Antibody Fv variants against a bacterial polymerase nucleotidyl transferase domain-containing protein

Target sequence: MAKIIKEKFLINKIILFGSYAYGNPNNNSDIDICIITNDEKRKLEIIREIRKFVIPFLKAPLDLLVYKVEEFKNRAEIKSTIEYKIKNEGILL

Starting Fv: VH: EVQLVESGGGLVQPGGSLRLSCAASEFTVSSNRMSWVRQAPGKGLEWVSVIWYKDFTSYADSVKGRFTISRDNSKNTLYLQMNSLRAEDTGVYYCARIRKKRFDYWGQGTLVTVSS VL: DIQMTQSPSSLSASVGDRVTITCQASQDLDGLLNWYQQKPGKAPKLLIFDDDDLQTGVPSRFSASGSGTDFTFTISSLQPEDIATYYCHQLLYPPYTFGQGTRLEIK

Backbone model:
Amino acid sequence: MAKIIKEKFLINKIILFGSYAYGNPNNNSDIDICIITNDEKRKLEIIREIRKFVIPFLKAPLDLLVYKVEEFKNRAEIKSTIEYKIKNEGILL
Amino acid sequence: EVQLVESGGGLVQPGGSLRLSCAASEFTVSSNRMSWVRQAPGKGLEWVSVIWYKDFTSYADSVKGRFTISRDNSKNTLYLQMNSLRAEDTGVYYCARIRKKRFDYWGQGTLVTVSS
Amino acid sequence: DIQMTQSPSSLSASVGDRVTITCQASQDLDGLLNWYQQKPGKAPKLLIFDDDDLQTGVPSRFSASGSGTDFTFTISSLQPEDIATYYCHQLLYPPYTFGQGTRLEIK
Repeated sequence: MAKIIKEKFLINKIILFGSYAYGNPNNNSDIDICIITNDEKRKLEIIREIRKFVIPFLKAPLDLLVYKVEEFKNRAEIKSTIEYKIKNEGILL
Repeated sequence: EVQLVESGGGLVQPGGSLRLSCAASEFTVSSNRMSWVRQAPGKGLEWVSVIWYKDFTSYADSVKGRFTISRDNSKNTLYLQMNSLRAEDTGVYYCARIRKKRFDYWGQGTLVTVSS
Repeated sequence: DIQMTQSPSSLSASVGDRVTITCQASQDLDGLLNWYQQKPGKAPKLLIFDDDDLQTGVPSRFSASGSGTDFTFTISSLQPEDIATYYCHQLLYPPYTFGQGTRLEIK
């Protein structure tokens, strides 16, 4: 799935986080994905396109965080942010 | 159906402490982003705190250093420990689940009154 | 911190009227704004997410528009059951701030 998303969309990195990366996912758990993109479109457009594309392949609800490259870089430098934890503790796909 | 049930509210004097609980059913608290939101009498909603995976937490400035959000995964329960309570902390406290960048389920709230 | 400024703070309208509420963010939300309804004595309820998508079961008389920093919530034909306080809300970055709320009453 991650490889297909990178081929279809302008994606720099896909990072898995949340219960599927570190915890014990169950039938009610979301799949938590952080996408870092060079795409110039607004985040909501990118989110809607990716959700539409991947929903047929998913067995659990998808929770997407979409960042522009520079946005993620700047947020992830701050230790008190979730982006810092995603960068340092997430699973690069 | 998803349910969130808050408890632990009550009357407390300024400077006192109180611990709120939020019991969840039909989903796992540890697998979801969870938040506390409060509402003073006759006022608007105010976000209080969030807890995320690996126990990442964040707080509103008005409660930083006094309130602690936590969870007990074995009991599927979210907590808010409130210390050094002030009169302005009076209100109804809701717990809520965050999915897809929105609060999709809310509890019915528990009333906290801070008064001498 | 992202500030959310909502107006008006209160509004009185007649059944059948078109009602408009505005919300302004202190920075670009990238289109990720939500609207909640809170009826008296009840917990809030999600109406609209991702700027303009209606939550399941929400009547079509509710709609929203806008992008960036300026957002509009509309009830096309006010009904008696729409008496509530309405909030815009951002979940982009903590602190996750609400607008001040708009209390809607029927004349």

The site on this nucleotidyl transferase domain-containing protein comprised a largely hydrophobic patch (Phe17, Tyr22, Ile82), an acidic region (Asp30, Asp63) and a basic stretch (Arg42, Lys43, Arg48, Arg51). Numbering is sequential along each chain, and binder residues are labelled VH or VL. All structures and changes in binding were computed, and none was checked by experiment. Each design was made from, and compared with, the best so far, called the parent.

The first design combined VH N32D + VH Y53T + VL L92P. VH Tyr53 had rested against target Phe17, Gly18, Tyr22 and Ile82, while VH Asn32 had no steady partner and VL Leu92 grazed target Lys43. It ranked far lower and could not be placed reliably. Losing the aromatic ring was one plausible cause, though no replacement was isolated.

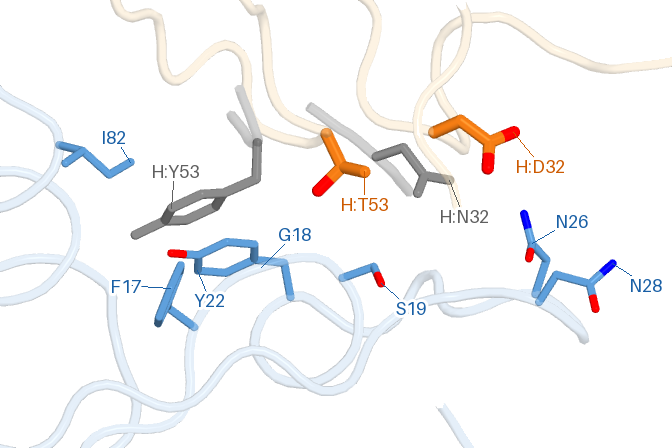
VH Y53T and N32D near target Phe17, Tyr22, Asn28 and Ile82, with old side chains gray, new ones orange and target residues blue. Throughout, dashed lines are the polar contacts of just the one model drawn; only those that persist from model to model count as bonds in the text.

VH F56N replaced a ring lying against target Ser80, Thr81, Ile82 and Lys85. Predicted binding was far weaker, with no dependable pose. A small polar amide probably could not cover that surface.

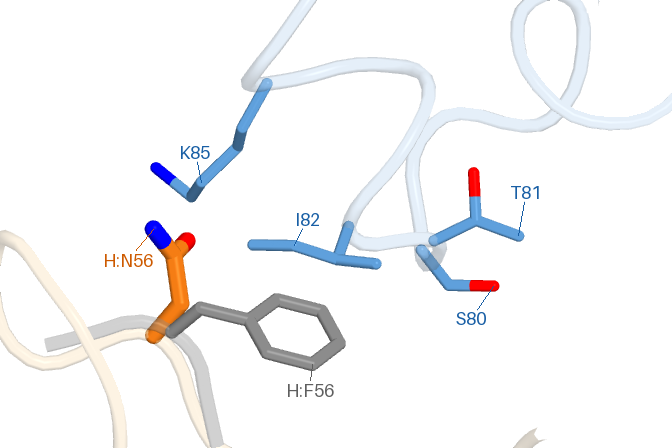
VH F56N, laid onto the parent's pose, beside target Ser80, Thr81, Ile82 and Lys85.

VL Y93V changed a tyrosine that hydrogen-bonded to target Glu71 and leaned on Arg75. The design underperformed heavily in silico, and its placement was uncertain. Valine presumably lacked the reach and the hydroxyl for those contacts.

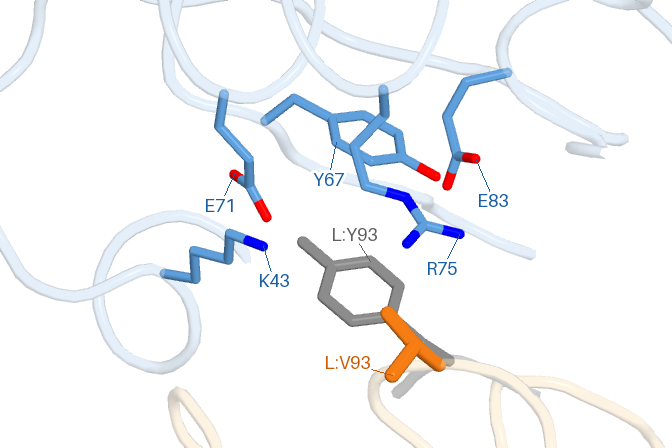
VL Y93V, laid onto the parent's pose, near target Glu71 and Arg75.

VL Y93R put arginine in place of the same partner of target Glu71 and Arg75. It ranked far lower, without a reliable complex. Length and hydrogen-bond donors were apparently insufficient, suggesting that the ring mattered.

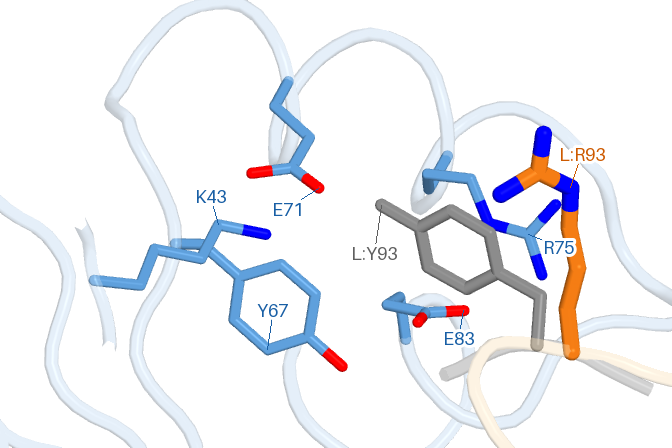
VL Y93R near target Lys43, Glu71 and Arg75.

VH N32K lengthened a CDR-H1 residue that had no steady target contact. The modelled interaction got stronger, and this design became the parent. VH Lys32 formed a salt bridge with target Asp30 and a hydrogen bond to the Asn28 backbone, so a long cation probably reached an acidic loop that asparagine could not. Elsewhere, VL Asp30 gained contacts with target Arg42 and Leu44.

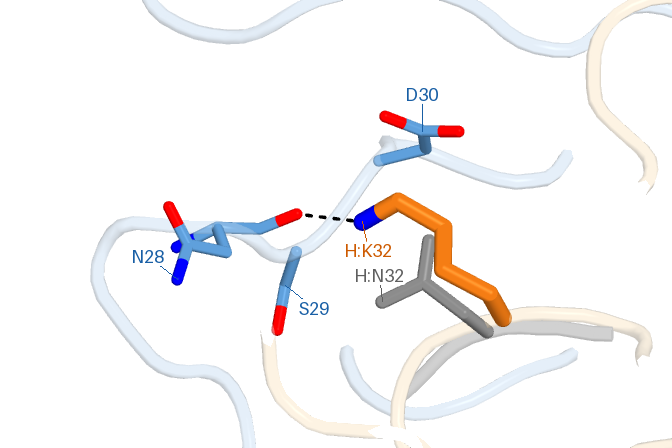
VH N32K beside target Asn28, Ser29 and Asp30.

VH R99G removed a CDR-H3 side chain salt-bridged to target Asp30. The replacement was expected to hurt greatly, and no trustworthy pose emerged. Both the lost charge and a more flexible loop may have contributed.

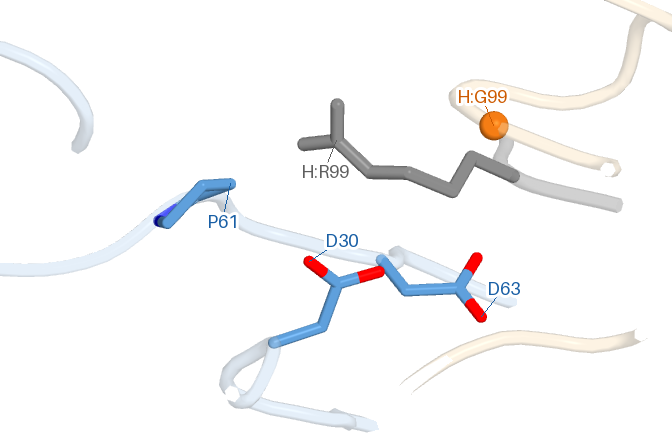
VH R99G near target Asp30, Pro61 and Asp63.

VH K32R + VL L92I + VL Y93G altered, respectively, the links to target Asn28 and Asp30, a glancing contact with Lys43, and the contacts with Glu71 and Arg75. The design ranked far below the parent, with no settled pose. The earlier VL Tyr93 variants made loss of that ring a likely cause, leaving the other replacements unjudged.

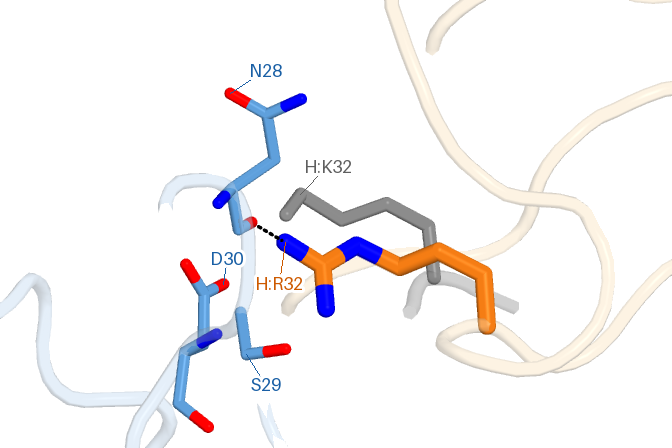
VH K32R beside target Asn28, Ser29 and Asp30.

VH K32N + VH W52I reverted the lysine paired with target Asp30 and replaced a tryptophan touching target Phe17, Leu65 and Ile82. Predicted binding was much weaker, and the complex was poorly defined. The reversion gave up an earlier gain, and isoleucine was probably too small to span the hydrophobic patch.

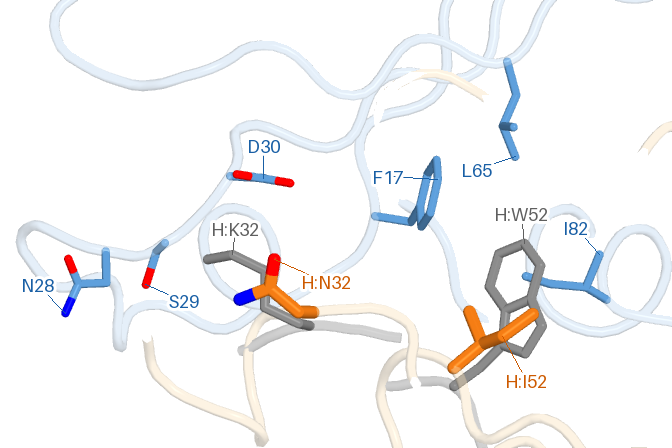
VH W52I and K32N with target Phe17, Asp30, Leu65 and Ile82.

VH K100E reversed the charge of a residue lying against target Arg51. The ranking hardly moved, and the parent was kept. VH Glu100 formed a salt bridge with target Arg51 and hydrogen bonds with Asp63 and Leu64. These gains may have been offset by its closeness to the negative Asp63 and by loss of the bridge from VH Arg99 to target Asp30.

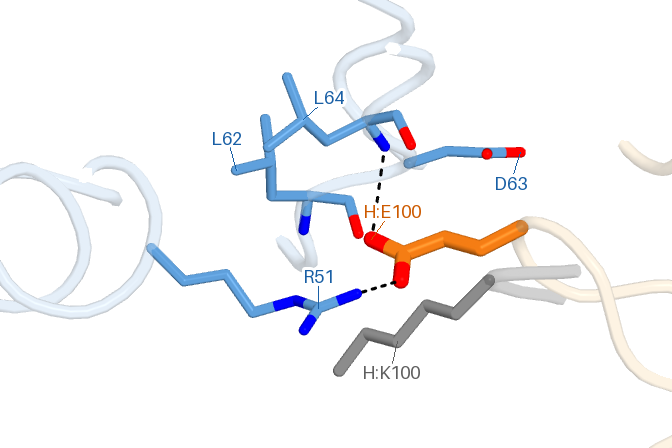
VH K100E among target Arg51, Asp63 and Leu64.

VH K54R + VH K100E + VL D51E changed residues that had, respectively, touched target Tyr22, touched Arg51 and formed a salt bridge with Arg42. This design outperformed the parent in silico, and all three replacements were carried forward. VH Arg54 stayed on target Tyr22, VH Glu100 paired with target Arg51, and VL Glu51 kept its bridge while reaching target Leu44. Since K100E alone had been neutral, the gain probably required at least one companion replacement.

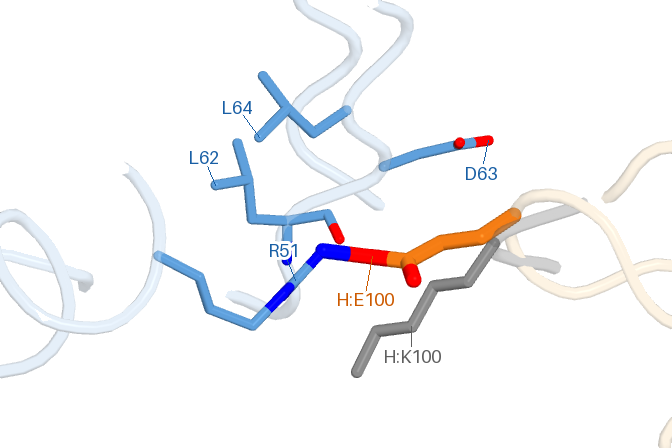
VH K100E with target Arg51, Leu62, Asp63 and Leu64.

In VH R54K + VL D50N + VL D52W, the arginine had touched target Tyr22, VL Asp50 had contacted target Leu44 and Arg48, and VL Asp52 had been salt-bridged to that Arg48. The modelled interaction got weaker. VL Asn50 preserved its contacts and VH Lys54 added a bridge to target Glu89, but VL Trp52 merely rested on target Arg48. Removing two acids opposite a basic helix was the likely cost.

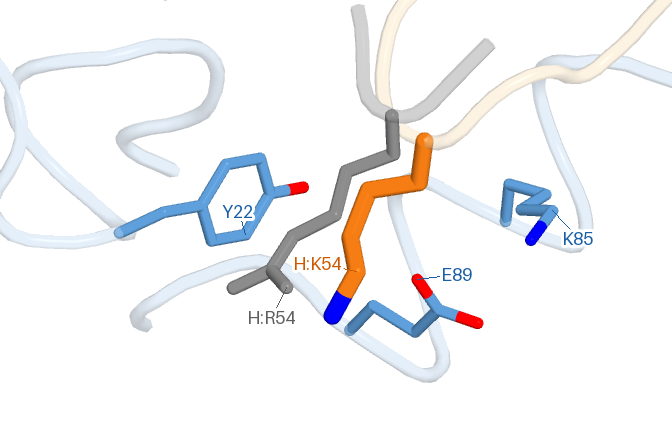
VH R54K near target Tyr22, Lys85 and Glu89.

VH F56T + VL E51W replaced the ring covering target Ser80 to Ile82 and Lys85, and the acid paired with target Arg42. The pair ranked far lower and gave no credible pose. This echoed VH F56N, although the bulky tryptophan could also have contributed.

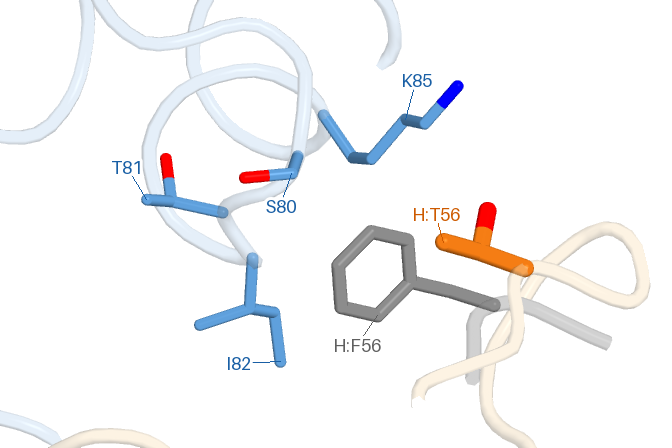
VH F56T beside target Ser80, Thr81, Ile82 and Lys85.

VL E51R reversed the charge of a residue bridging to target Arg42 and touching Leu44. Predicted binding was weaker. The arginine still touched target Leu44 but lay near Arg48. Repulsion and the lost bridge probably outweighed new bridges from VL Asp28 and VL Asp30 to target Arg42.

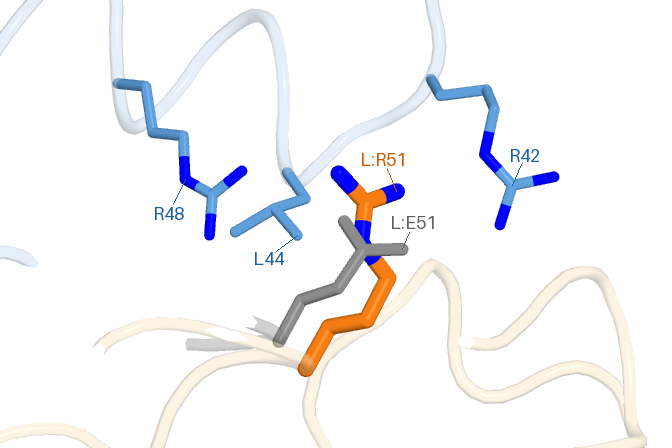
VL E51R among target Arg42, Leu44 and Arg48.

VH R54K + VL D53E altered the contact with target Tyr22 and a salt bridge to target Arg48. The design ranked level with the parent and was not adopted. Both contacts persisted, suggesting that these positions tolerated exchanges that kept the charge.

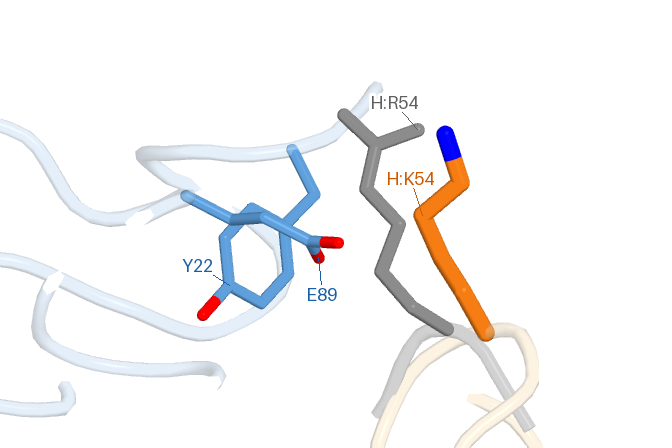
VH R54K near target Tyr22 and Glu89.

VH Y53N replaced a ring that, in this parent, lay on target Phe17 and Gly18. Predicted binding was essentially unchanged, and the parent stayed. VH Asn53 still touched target Gly18 and hydrogen-bonded to target Asp32, which perhaps made up for the lost packing. Ring loss alone therefore seemed an incomplete explanation for the first design.

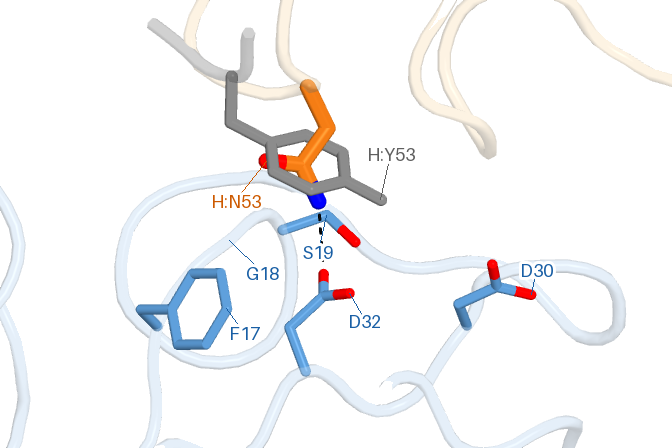
VH Y53N near target Phe17, Gly18 and Asp32.

VH F27Y added a hydroxyl to a ring that only brushed target Asn28. It was expected neither to help nor to hurt, and was not retained. The tyrosine sat more closely against target Asn28, a contact that apparently counted for little.

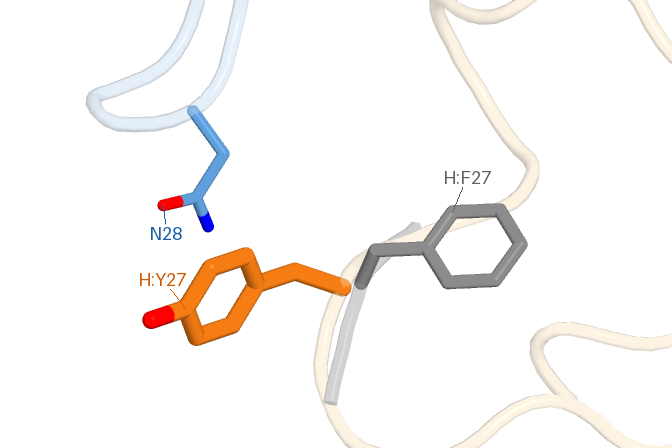
VH F27Y beside target Asn28.

VH R33H + VH R99N replaced one arginine salt-bridged to target Asp63 and another that by now only skimmed target Pro61. The design underperformed by a wide margin in silico and lacked a reliable pose. Removing two positive charges near the acidic region was a plausible cause, although their shares could not be separated.

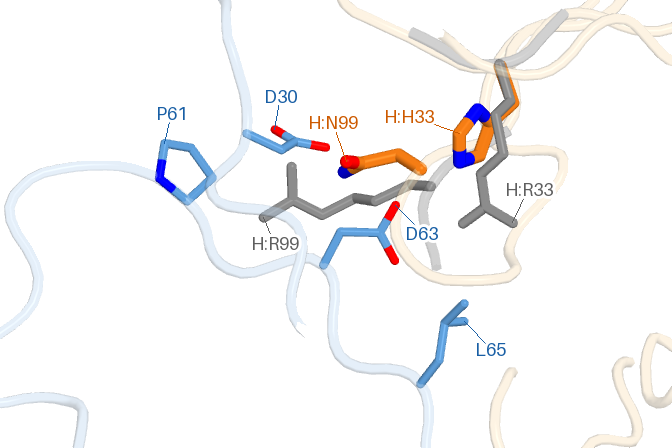
VH R33H and R99N, laid onto the parent's pose, near target Asp30, Pro61 and Asp63.

VH R33K + VH E100D shortened the residues salt-bridged to target Asp63 and Arg51, respectively. The design ranked higher and became the parent. Both bridges survived, VH Asp100 hydrogen-bonded to the target Leu64 backbone, and VL Asp50 gained a bridge to target Arg51. The shorter pair may have fitted better despite like charges meeting at target Asp63 and Arg51, but neither replacement was tested alone.

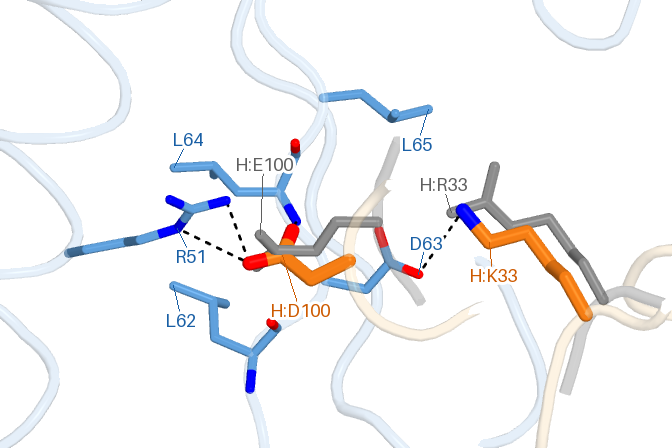
VH E100D and R33K with target Arg51, Asp63 and Leu64.

This last design was the best overall, ranking far above the start with a confidently predicted interface. It carried VH N32K + VH R33K + VH K54R + VH K100D + VL D51E.

Final Fv: VH: EVQLVESGGGLVQPGGSLRLSCAASEFTVSSKKMSWVRQAPGKGLEWVSVIWYRDFTSYADSVKGRFTISRDNSKNTLYLQMNSLRAEDTGVYYCARIRDKRFDYWGQGTLVTVSS VL: DIQMTQSPSSLSASVGDRVTITCQASQDLDGLLNWYQQKPGKAPKLLIFDEDDLQTGVPSRFSASGSGTDFTFTISSLQPEDIATYYCHQLLYPPYTFGQGTRLEIK

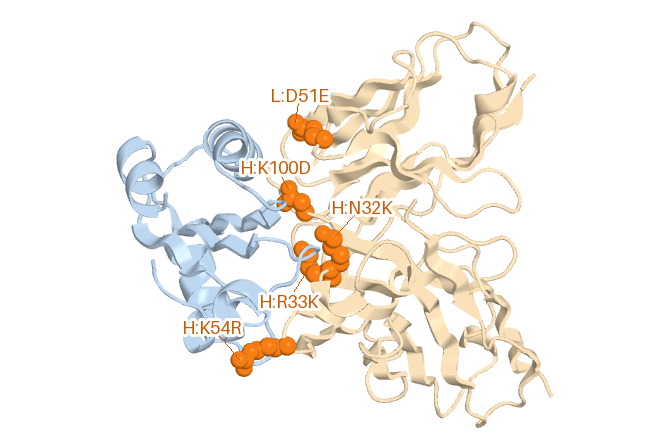
The final complex, with the target pale blue, the binder pale orange and side chains that differ from the start as orange spheres.

Overall, the predictions favored matching each charged region of the target. Its acidic region suited lysines at VH 32 and 33, facing target Asp30 and Asp63, and only the lysine at VH 32 gave a gain as a single replacement. VH Arg99 appeared worth keeping, although the final contacts did not explain why. The basic stretch suited acids at VL 50 to 53 and aspartate at VH 100, facing target Arg42, Arg48 and Arg51.

The predictions also favored aromatic side chains at VH Phe56 and probably VH Trp52, around target Ile82, and at VL Tyr93, against target Glu71 and Arg75. There was more latitude for tyrosine at VH 27, asparagine at VH 53 and either lysine or arginine at VH 54. The changes to avoid were small polar residues at VH 56, loss of the ring at VL 93, removal of positive charge opposite the acidic region, and neutralizing or reversing the acids of CDR-L2.